The surface covered by this nanobody lies on an FHA domain-containing protein from a bony vertebrate. It combines a beta strand with exposed backbone, a hydrophobic patch that extends toward the amino terminus, and a loop bearing acidic side chains. All structures described here are models, and every effect on binding is a computed estimate that no experiment has checked.

Target sequence: MPLHGKIVVIKRSGGDGTEFPLTATCLFGRKPDCDIRIQLPQVSKEHCRIDFNENKEVILTNLSSVNPTRVNGAVLQQSERLKHGDVITVIDRSFRFEYPPAPTPKKRASIGGKSDFKVI

Starting nanobody: ELQLVESGGGLVQAGGSLTVSCAASGRTDGIRWMGWSRQAPGKERELVAVISFKGTTQYADTVKGRFTISRDNAKNTLYLQMNSLKPEDTAMYYCAANGWPDEASFYWGQGTQVTVSG

Backbone model:
Amino acid sequence: MPLHGKIVVIKRSGGDGTEFPLTATCLFGRKPDCDIRIQLPQVSKEHCRIDFNENKEVILTNLSSVNPTRVNGAVLQQSERLKHGDVITVIDRSFRFEYPPAPTPKKRASIGGKSDFKVI
Amino acid sequence: ELQLVESGGGLVQAGGSLTVSCAASGRTDGIRWMGWSRQAPGKERELVAVISFKGTTQYADTVKGRFTISRDNAKNTLYLQMNSLKPEDTAMYYCAANGWPDEASFYWGQGTQVTVSG
């Protein structure tokens, strides 16, 4: 059973990259203490943020006044409720929000070797 | 080159307590979260506890109130304190951390077996 959901990096080369389980507020940005750090000069120090409201809904809020945050290709105005499968894009970096409905099987992985594990 | 080595598993009676540990070494400066997953025979692997580099935590409902995740940043060691253990907690427990940006999902170790009898 997933915790609160997760953010999956979508690799530029294709397929899924690393993932970040959501534990609390999740800050995207260039500065080192962001939960998801994007080290690109066009990314704001604090670019966008995920929060949870009282109904356990996942809310993405744009914080950047310089470059847009996009959800499924569309510019995020101020804030938006995320749904399972939504894709957040900051400059050229994309992230998928996943929160499978309960009870839902998680996407499983075959893993071999250390440090090079691949989750399928 | 992040390495994760779990330890502290063993046999324990139902109602008992056990702490498992995970030593992280190598390139630890890229870690944004660490966590514990478990896999019982014939079951899917499940993430049961996670802690962010800021210290925020989240637990699966099945362990909430009984398990506590913590981290000693000075030793790069992750802990899972398990209290009020039940036979259904029997599983191989794996330490996990985020992967490198251009790799698949995450790193994890070989695991440590926890067996709850009675």

Residues are numbered sequentially along each chain, without an antibody numbering scheme. In the starting model, the nanobody's first binding loop, CDR1, lies against target Phe20 and Pro21. CDR2 reaches from target Leu3 and Thr23 to the acidic Asp33 and Asp35, while CDR3 runs beside target Thr18 and Glu19. Each mutant is made from the best design so far, called the reference, and is compared with it. The starting nanobody is the first reference.

The first mutant carries N98F in CDR3, replacing an asparagine that only grazes target Thr18 and Glu19. It is predicted to bind more weakly. The model finds no reliable placement for this nanobody, so its contacts are unknown, but a rigid phenyl ring may need more room than this position offers.

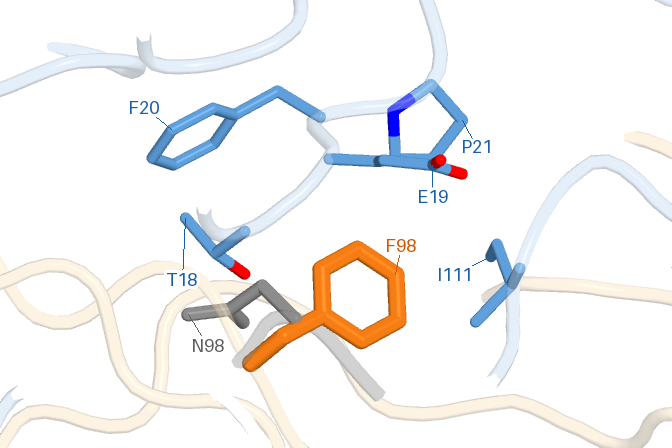
N98F near target Thr18, Glu19 and Phe20, with the old side chain gray, the new one orange and target residues blue, as in all close-ups. Only one of the repeated predictions is pictured each time, with dashes for its possible hydrogen bonds; some don't hold up in repeat predictions, and the text doesn't count them.

The next mutant pairs V50Y in CDR2 with S105V in CDR3. Binder Val50 rests on target Leu3, Pro21 and Thr23, while binder Ser105 touches target Glu19 and Val119 and hydrogen-bonds through its backbone to Thr18. The calculation disfavors the pair, and the binding geometry becomes uncertain. Tyrosine could crowd the hydrophobic patch, or the branched valine could disturb CDR3, but the two effects cannot be separated.

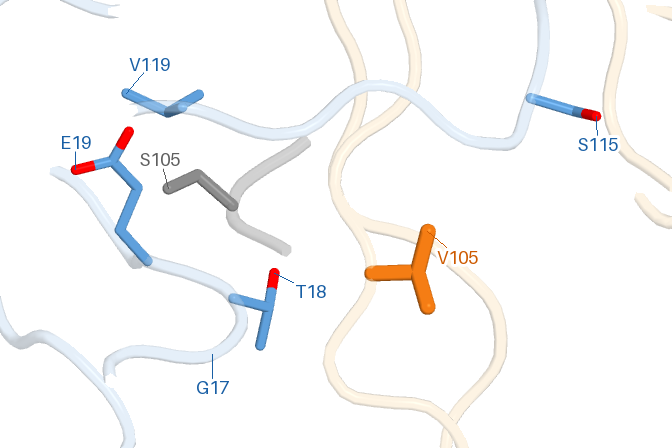
S105V laid onto the reference pose, with target Thr18, Glu19 and Val119.

F106P replaces a CDR3 phenylalanine that lies against target Glu19. Predicted binding is improved, and this mutant becomes the reference. Proline keeps the contact with Glu19, the nanobody shifts, and binder Pro101 gains a hydrogen bond between its backbone and that of target Thr18. An aromatic ring is no special match for a glutamate, and the restricted backbone of proline may help align the loop with the target strand.

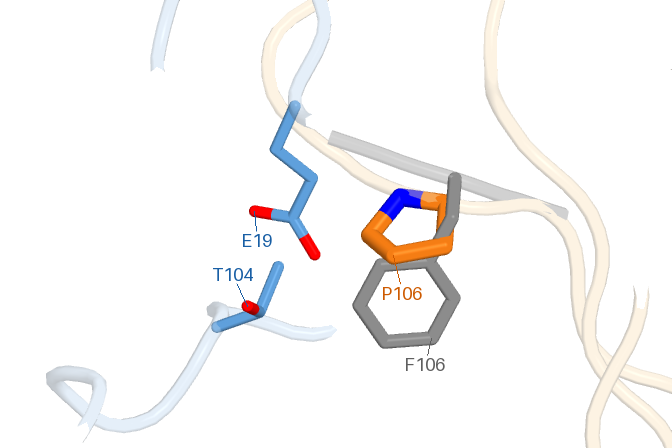
F106P near target Glu19 and Thr104, with the earlier binder laid onto the new pose.

V50I and A104S are tested together. Binder Val50 now contacts target Pro21 and Thr23, and Ala104 in CDR3 just brushes target Asp16 and Gly17. This mutant is expected to be a weaker binder. No dependable complex emerges to explain why. Each edit adds only a methyl-sized or hydroxyl group, which hints that at least one of the sites has little room to spare.

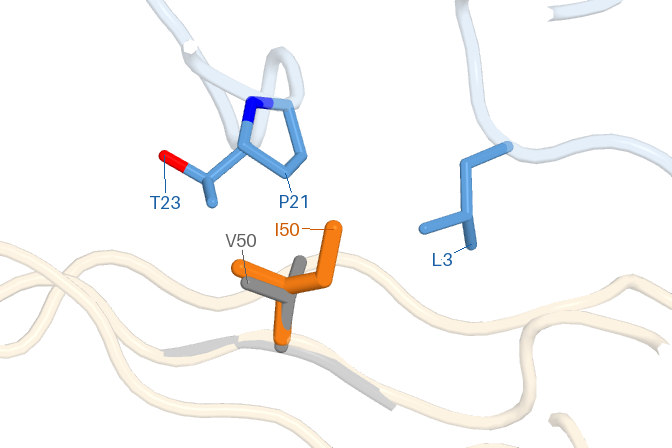
V50I laid onto the reference pose, with target Leu3, Pro21 and Thr23.

In CDR1, W33L removes a tryptophan that covers target Phe20 and Pro21 and donates a hydrogen bond to the backbone of Glu19. Predicted binding is greatly reduced, and the nanobody has no well-defined position. Leucine is hydrophobic too, but it lacks both the broad face and the NH group of the indole ring. The site probably rewards that combination of packing and hydrogen bonding.

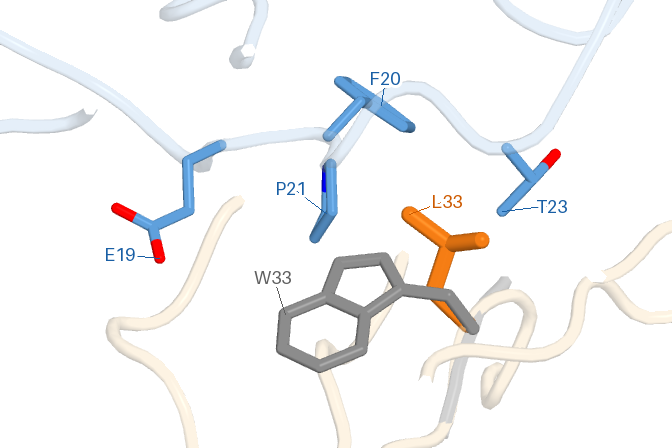
W33L laid onto the reference pose, with target Glu19, Phe20 and Pro21.

K54F changes the CDR2 lysine that forms a salt bridge with target Asp35 and a hydrogen bond to the backbone of Asp33. The mutant is strongly disfavored by the calculation. Although its contacts cannot be assigned with confidence, the chemistry suggests a cause: phenylalanine offers the acidic loop neither a positive charge nor a side-chain hydrogen bond donor.

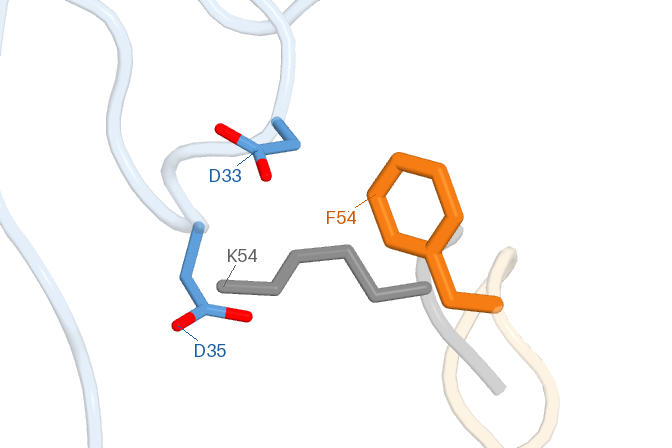
K54F beside target Asp33 and Asp35.

W100P exchanges a CDR3 tryptophan that makes only glancing contact with target Thr18. The resulting nanobody is predicted to bind more tightly and takes over as the reference. Proline has just as little contact with Thr18, so direct interactions do not explain the gain. It may instead steady a useful loop shape, or relieve the loop of a bulky ring that contributes little to the interface.

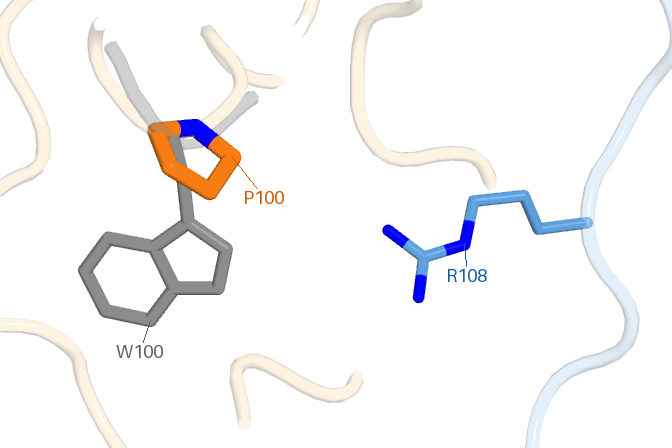
W100P, shown with target Arg108.

Another mutant combines Q58Y in CDR2 with A104G in CDR3. Binder Gln58 sits against target Leu3 and Thr23, and binder Ala104 against target Asp16. The calculation favors this combination, and both edits enter the reference. In the adjusted pose, Tyr58 lies on target Pro2 and Leu3, and the backbone of Gly104 hydrogen-bonds to that of target Thr18. Binder Arg32 gains contact with target Asp35 but also nears the like-charged Arg37, while framework Leu47 leaves target Leu3 and Pro21. An aromatic ring plausibly suits the nonpolar amino-terminal residues, and glycine may ease the approach to the strand, though neither edit can be credited alone.

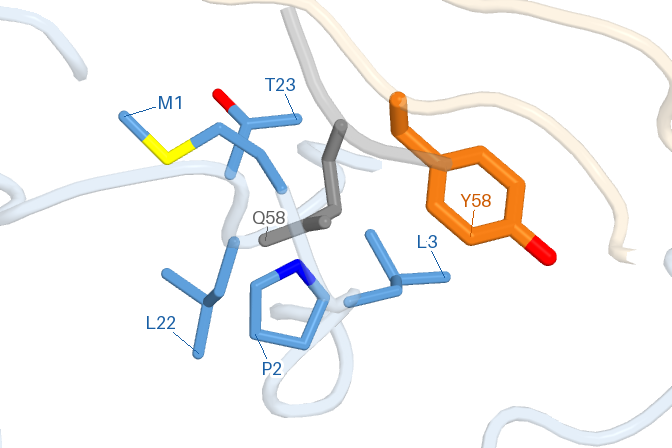
Q58Y with target Pro2, Leu3 and Thr23.

Y58R and N98H come next, replacing the tyrosine on target Pro2 and Leu3 and an asparagine that now touches target Phe20. This mutant is expected to be a much weaker binder. Arg58 contacts target Leu3 and His4 and bonds to the backbone of Thr23, while His98 touches target Phe20 and bonds to Thr18. The nanobody moves, however, so that binder Arg32 loses its packing against target Asp35, as does binder Trp33 against target Glu19. The new hydrogen bonds apparently fail to repay what is lost.

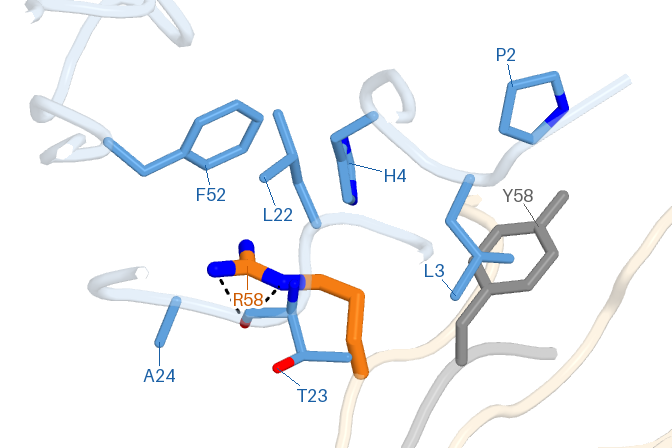
Y58R with target Pro2, Leu3, His4 and Thr23.

P100W puts tryptophan back in place of the proline that skims target Thr18. Predicted binding falls sharply. The ring itself hardly engages the target, yet the pose changes: binder Phe53 leaves target Asp35, binder Pro101 leaves target Phe20, and binder Thr56 loses its hydrogen bond to target Thr23. This supports the idea that position 100 acts through the shape of CDR3, with consequences across the interface.

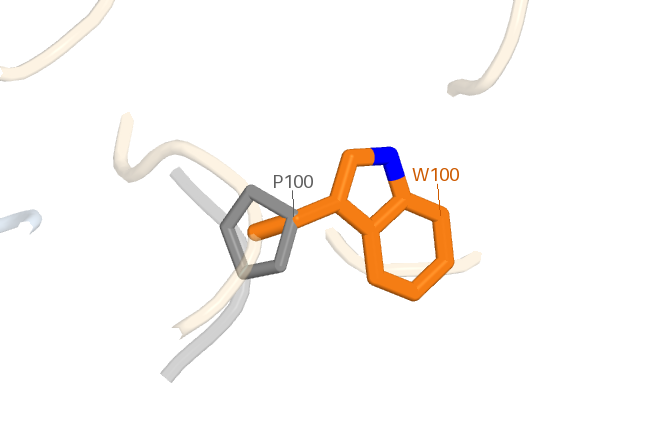
P100W, with no target residue near enough to be drawn.

Y58T substitutes a small polar side chain for the ring lying on target Pro2 and Leu3. The mutant is predicted to bind more weakly. Threonine touches both residues and also target Met1 and Thr23, but the nanobody is displaced. Binder Arg32 loses its contacts with target Cys34 and Asp35, and binder Thr56 no longer bonds to target Thr23. Tyrosine may therefore matter for the orientation it supports, and touching more residues locally is no guarantee of a gain.

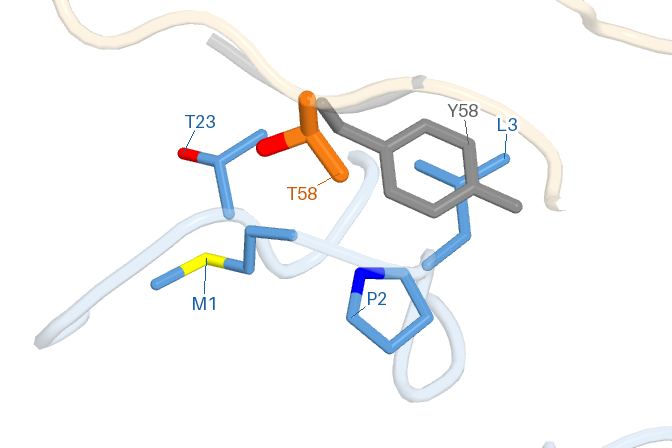
Y58T near target Met1, Pro2, Leu3 and Thr23, with the earlier binder laid onto the new pose.

With P101G, CDR3 gives up a proline that rests against target Phe20. The calculation strongly disfavors the edit and yields no trustworthy arrangement of the two proteins. Glycine removes nonpolar surface and frees the backbone at the same time, and either change could be costly beside a hydrophobic patch.

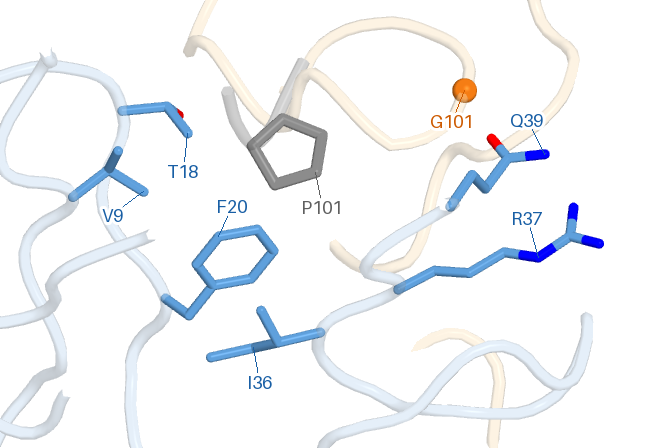
P101G laid onto the reference pose, with target Val9, Phe20 and Ile36.

P100W and G104A together restore two starting residues. In the reference, binder Pro100 scarcely meets target Thr18, whereas binder Gly104 pairs with its backbone. Much weaker binding is predicted. Ala104 makes the same backbone hydrogen bond, so that bond does not require glycine, and Trp100 finds no lasting contact. As the nanobody shifts, binder Arg32 loses its hold on target Cys34 and Asp35. The large penalty for P100W alone suggests that tryptophan could account for this result, leaving the effect of alanine unresolved.

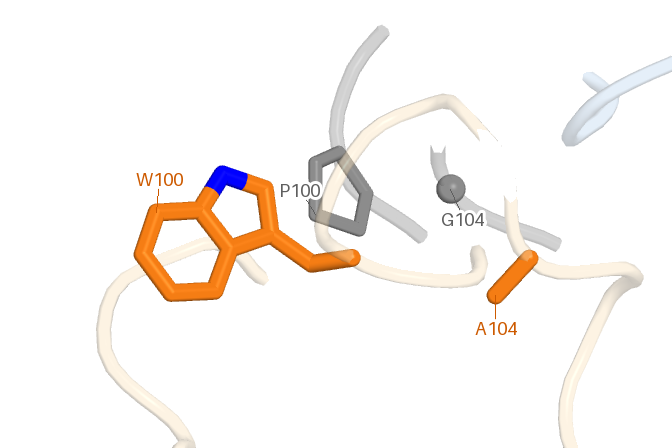
G104A and P100W, with no target residue near enough to be drawn.

F53V and Y58R replace two aromatic residues in CDR2. Binder Phe53 lies along target Asp33 and Asp35, and binder Tyr58 on target Pro2 and Leu3. Predicted binding is greatly reduced. Val53 makes no consistent contact, and Arg58 turns to target Thr23, bonding to its backbone. Binder Lys54 and Thr56 also lose their hydrogen bonds to target Asp33 and Thr23, respectively. Valine may be too short to reach the acidic loop, but arginine at 58 could equally be what unsettles CDR2.

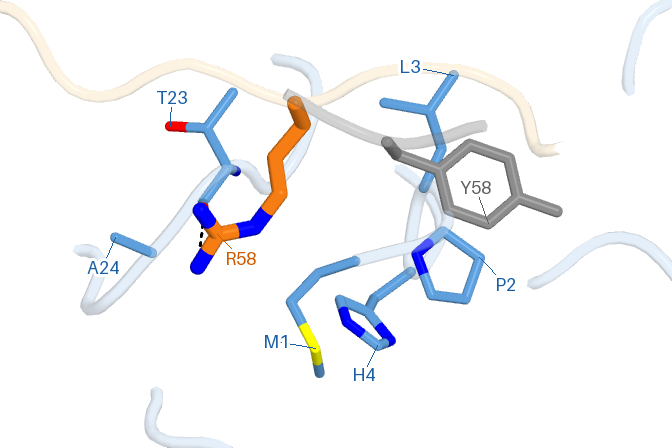
Y58R with target Pro2, Leu3, Thr23 and Ala24.

P101V and P106K exchange two CDR3 prolines, which contact target Phe20 and Thr18, respectively. The mutant is expected to be a stronger binder and becomes the reference. Val101 reaches target Phe95 as well as Phe20, and Lys106 forms a salt bridge with target Glu19. Another salt bridge appears between binder Asp102 and target Arg93. A compact hydrophobic group against aromatic rings and a positive charge beside a carboxylate are both plausible gains, but their separate shares are unknown.

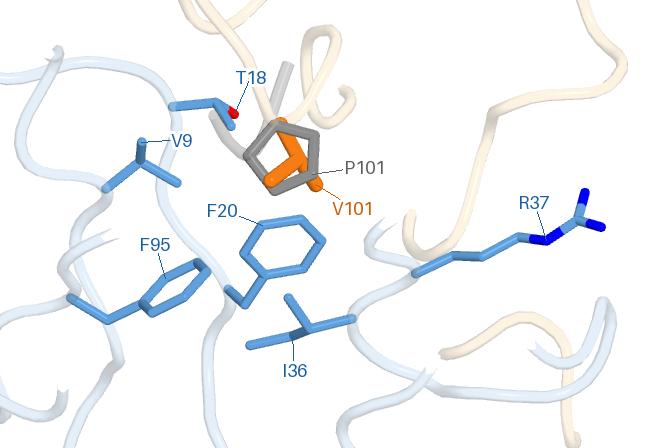
P101V with target Val9, Phe20, Ile36 and Phe95.

V101Y enlarges the side chain nestled against target Phe20 and Phe95. This nanobody is predicted to bind far more weakly. Tyrosine contacts target Val9, Arg93 and Phe95 but gives up Phe20. In the altered pose, binder Glu103 loses its contacts with target Lys11 and Arg12, and binder Thr56 its bond to target Thr23. The ring seems too large to fit without moving the rest of the interface.

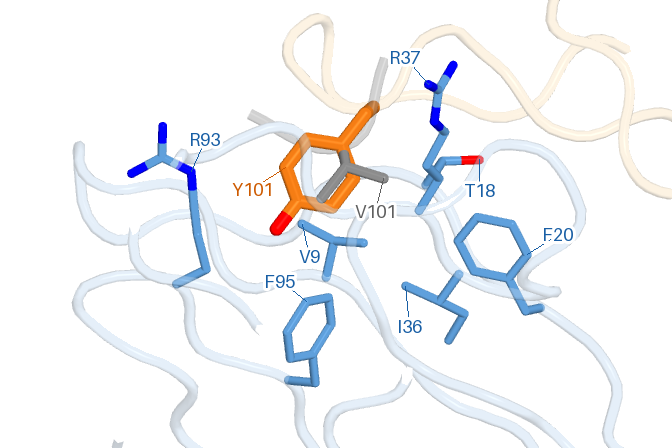
V101Y with target Val9, Phe20, Arg93 and Phe95.

G99R and E103L both alter CDR3. Binder Gly99 hydrogen-bonds through its backbone to target Thr18, while binder Glu103 lies against target Lys11 and bonds to Ser13 and the backbone of Arg12. The pair is heavily disfavored by the calculation, with no clear binding mode. Arginine may not fit where glycine approaches the strand, and a leucine side chain cannot form hydrogen bonds with a polar loop. Either problem, or both, could be responsible.

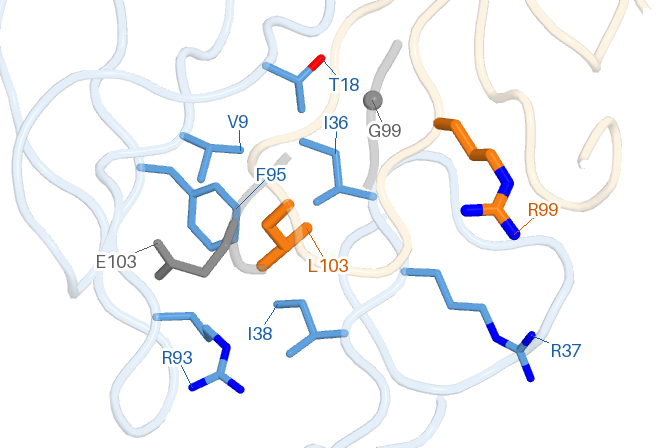
E103L and G99R laid onto the reference pose, with target Val9, Thr18, Arg93 and Phe95.

V101M puts a longer, flexible side chain in place of the valine touching target Phe20 and Phe95. Predicted binding is reduced. Methionine keeps both contacts and extends to target Val9 and Ile36, but the nanobody moves and binder Glu103 again separates from target Lys11 and Arg12. Extra length appears to cost neighboring interactions, although flexibility may make methionine less disruptive than tyrosine.

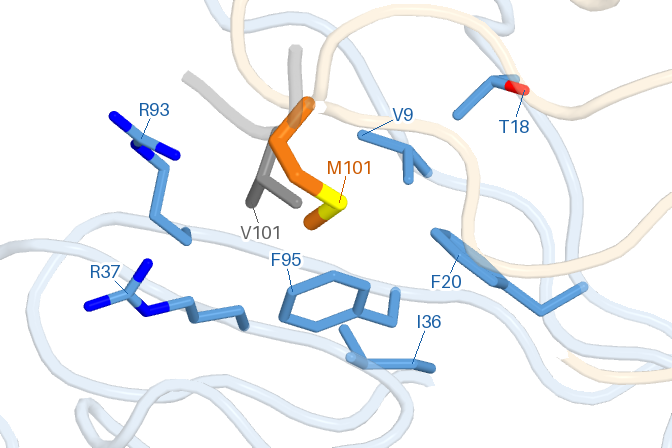
V101M with target Val9, Phe20, Ile36 and Phe95.

W33E introduces an acid in place of the CDR1 tryptophan, which now spans target Glu19, Phe20 and Pro21 and still bonds to the Glu19 backbone. The mutant is expected to be a far weaker binder, and the model cannot place it reliably. As with leucine, the likely cause is loss of the indole's packing and hydrogen bond, perhaps compounded here by repulsion from target Glu19.

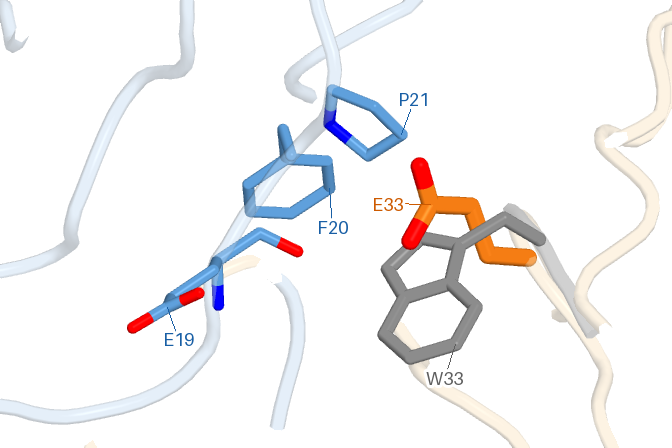
W33E with target Glu19, Phe20 and Pro21.

The best design in the series is the reference established by P101V and P106K. It differs from the start by Q58Y, W100P, P101V, A104G and F106K. It is predicted to bind much more tightly than the starting nanobody, and its interface is modeled with confidence.

Final sequence: ELQLVESGGGLVQAGGSLTVSCAASGRTDGIRWMGWSRQAPGKERELVAVISFKGTTYYADTVKGRFTISRDNAKNTLYLQMNSLKPEDTAMYYCAANGPVDEGSKYWGQGTQVTVSG

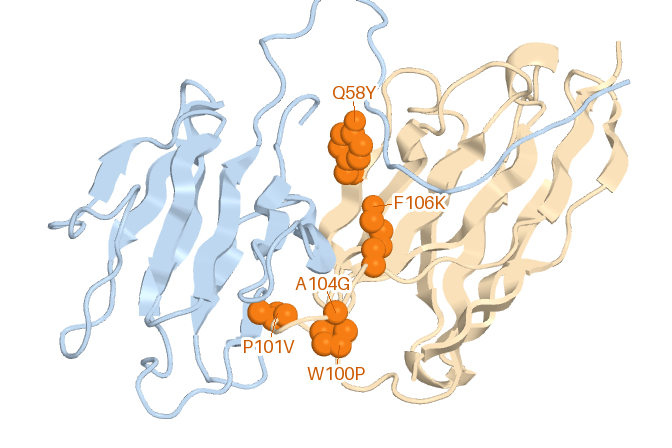
The whole final complex, with the target pale blue, the binder pale orange and side chains that differ from the start as orange spheres.

For this target, the predictions favor a binder that covers the hydrophobic patch with side chains of the appropriate size. Binder position 33 calls for tryptophan, which both covers target Phe20 and Pro21 and bonds to the Glu19 backbone. Position 101 suits a compact nonpolar residue such as valine, set against target Phe20 and Phe95, with the modestly sized binder Val50 and Asn98 completing the cover. Tyrosine is preferred to threonine at binder position 58, although it is not among the steady contacts of the final model.

Around that patch, the predictions favor backbone hydrogen bonds and complementary polar groups. Binder Gly99 and Gly104 bond to target Thr18, with proline at 100 probably shaping their loop. Lysines at binder positions 54 and 106 meet target Asp35 and Glu19, while the acidic binder Asp102 and Glu103 face target Arg93 and the loop from Lys11 to Ser13. Binder Arg32 and Phe53 hold the target's acidic loop, and binder Thr56 bonds to target Thr23. The changes to avoid are removing the indole at 33 or the charge at 54, placing phenylalanine at 98 or tryptophan at 100, and making residue 101 either glycine or much larger than valine. A new local contact is predicted to be a poor trade when it pulls the nanobody away from these surrounding interactions.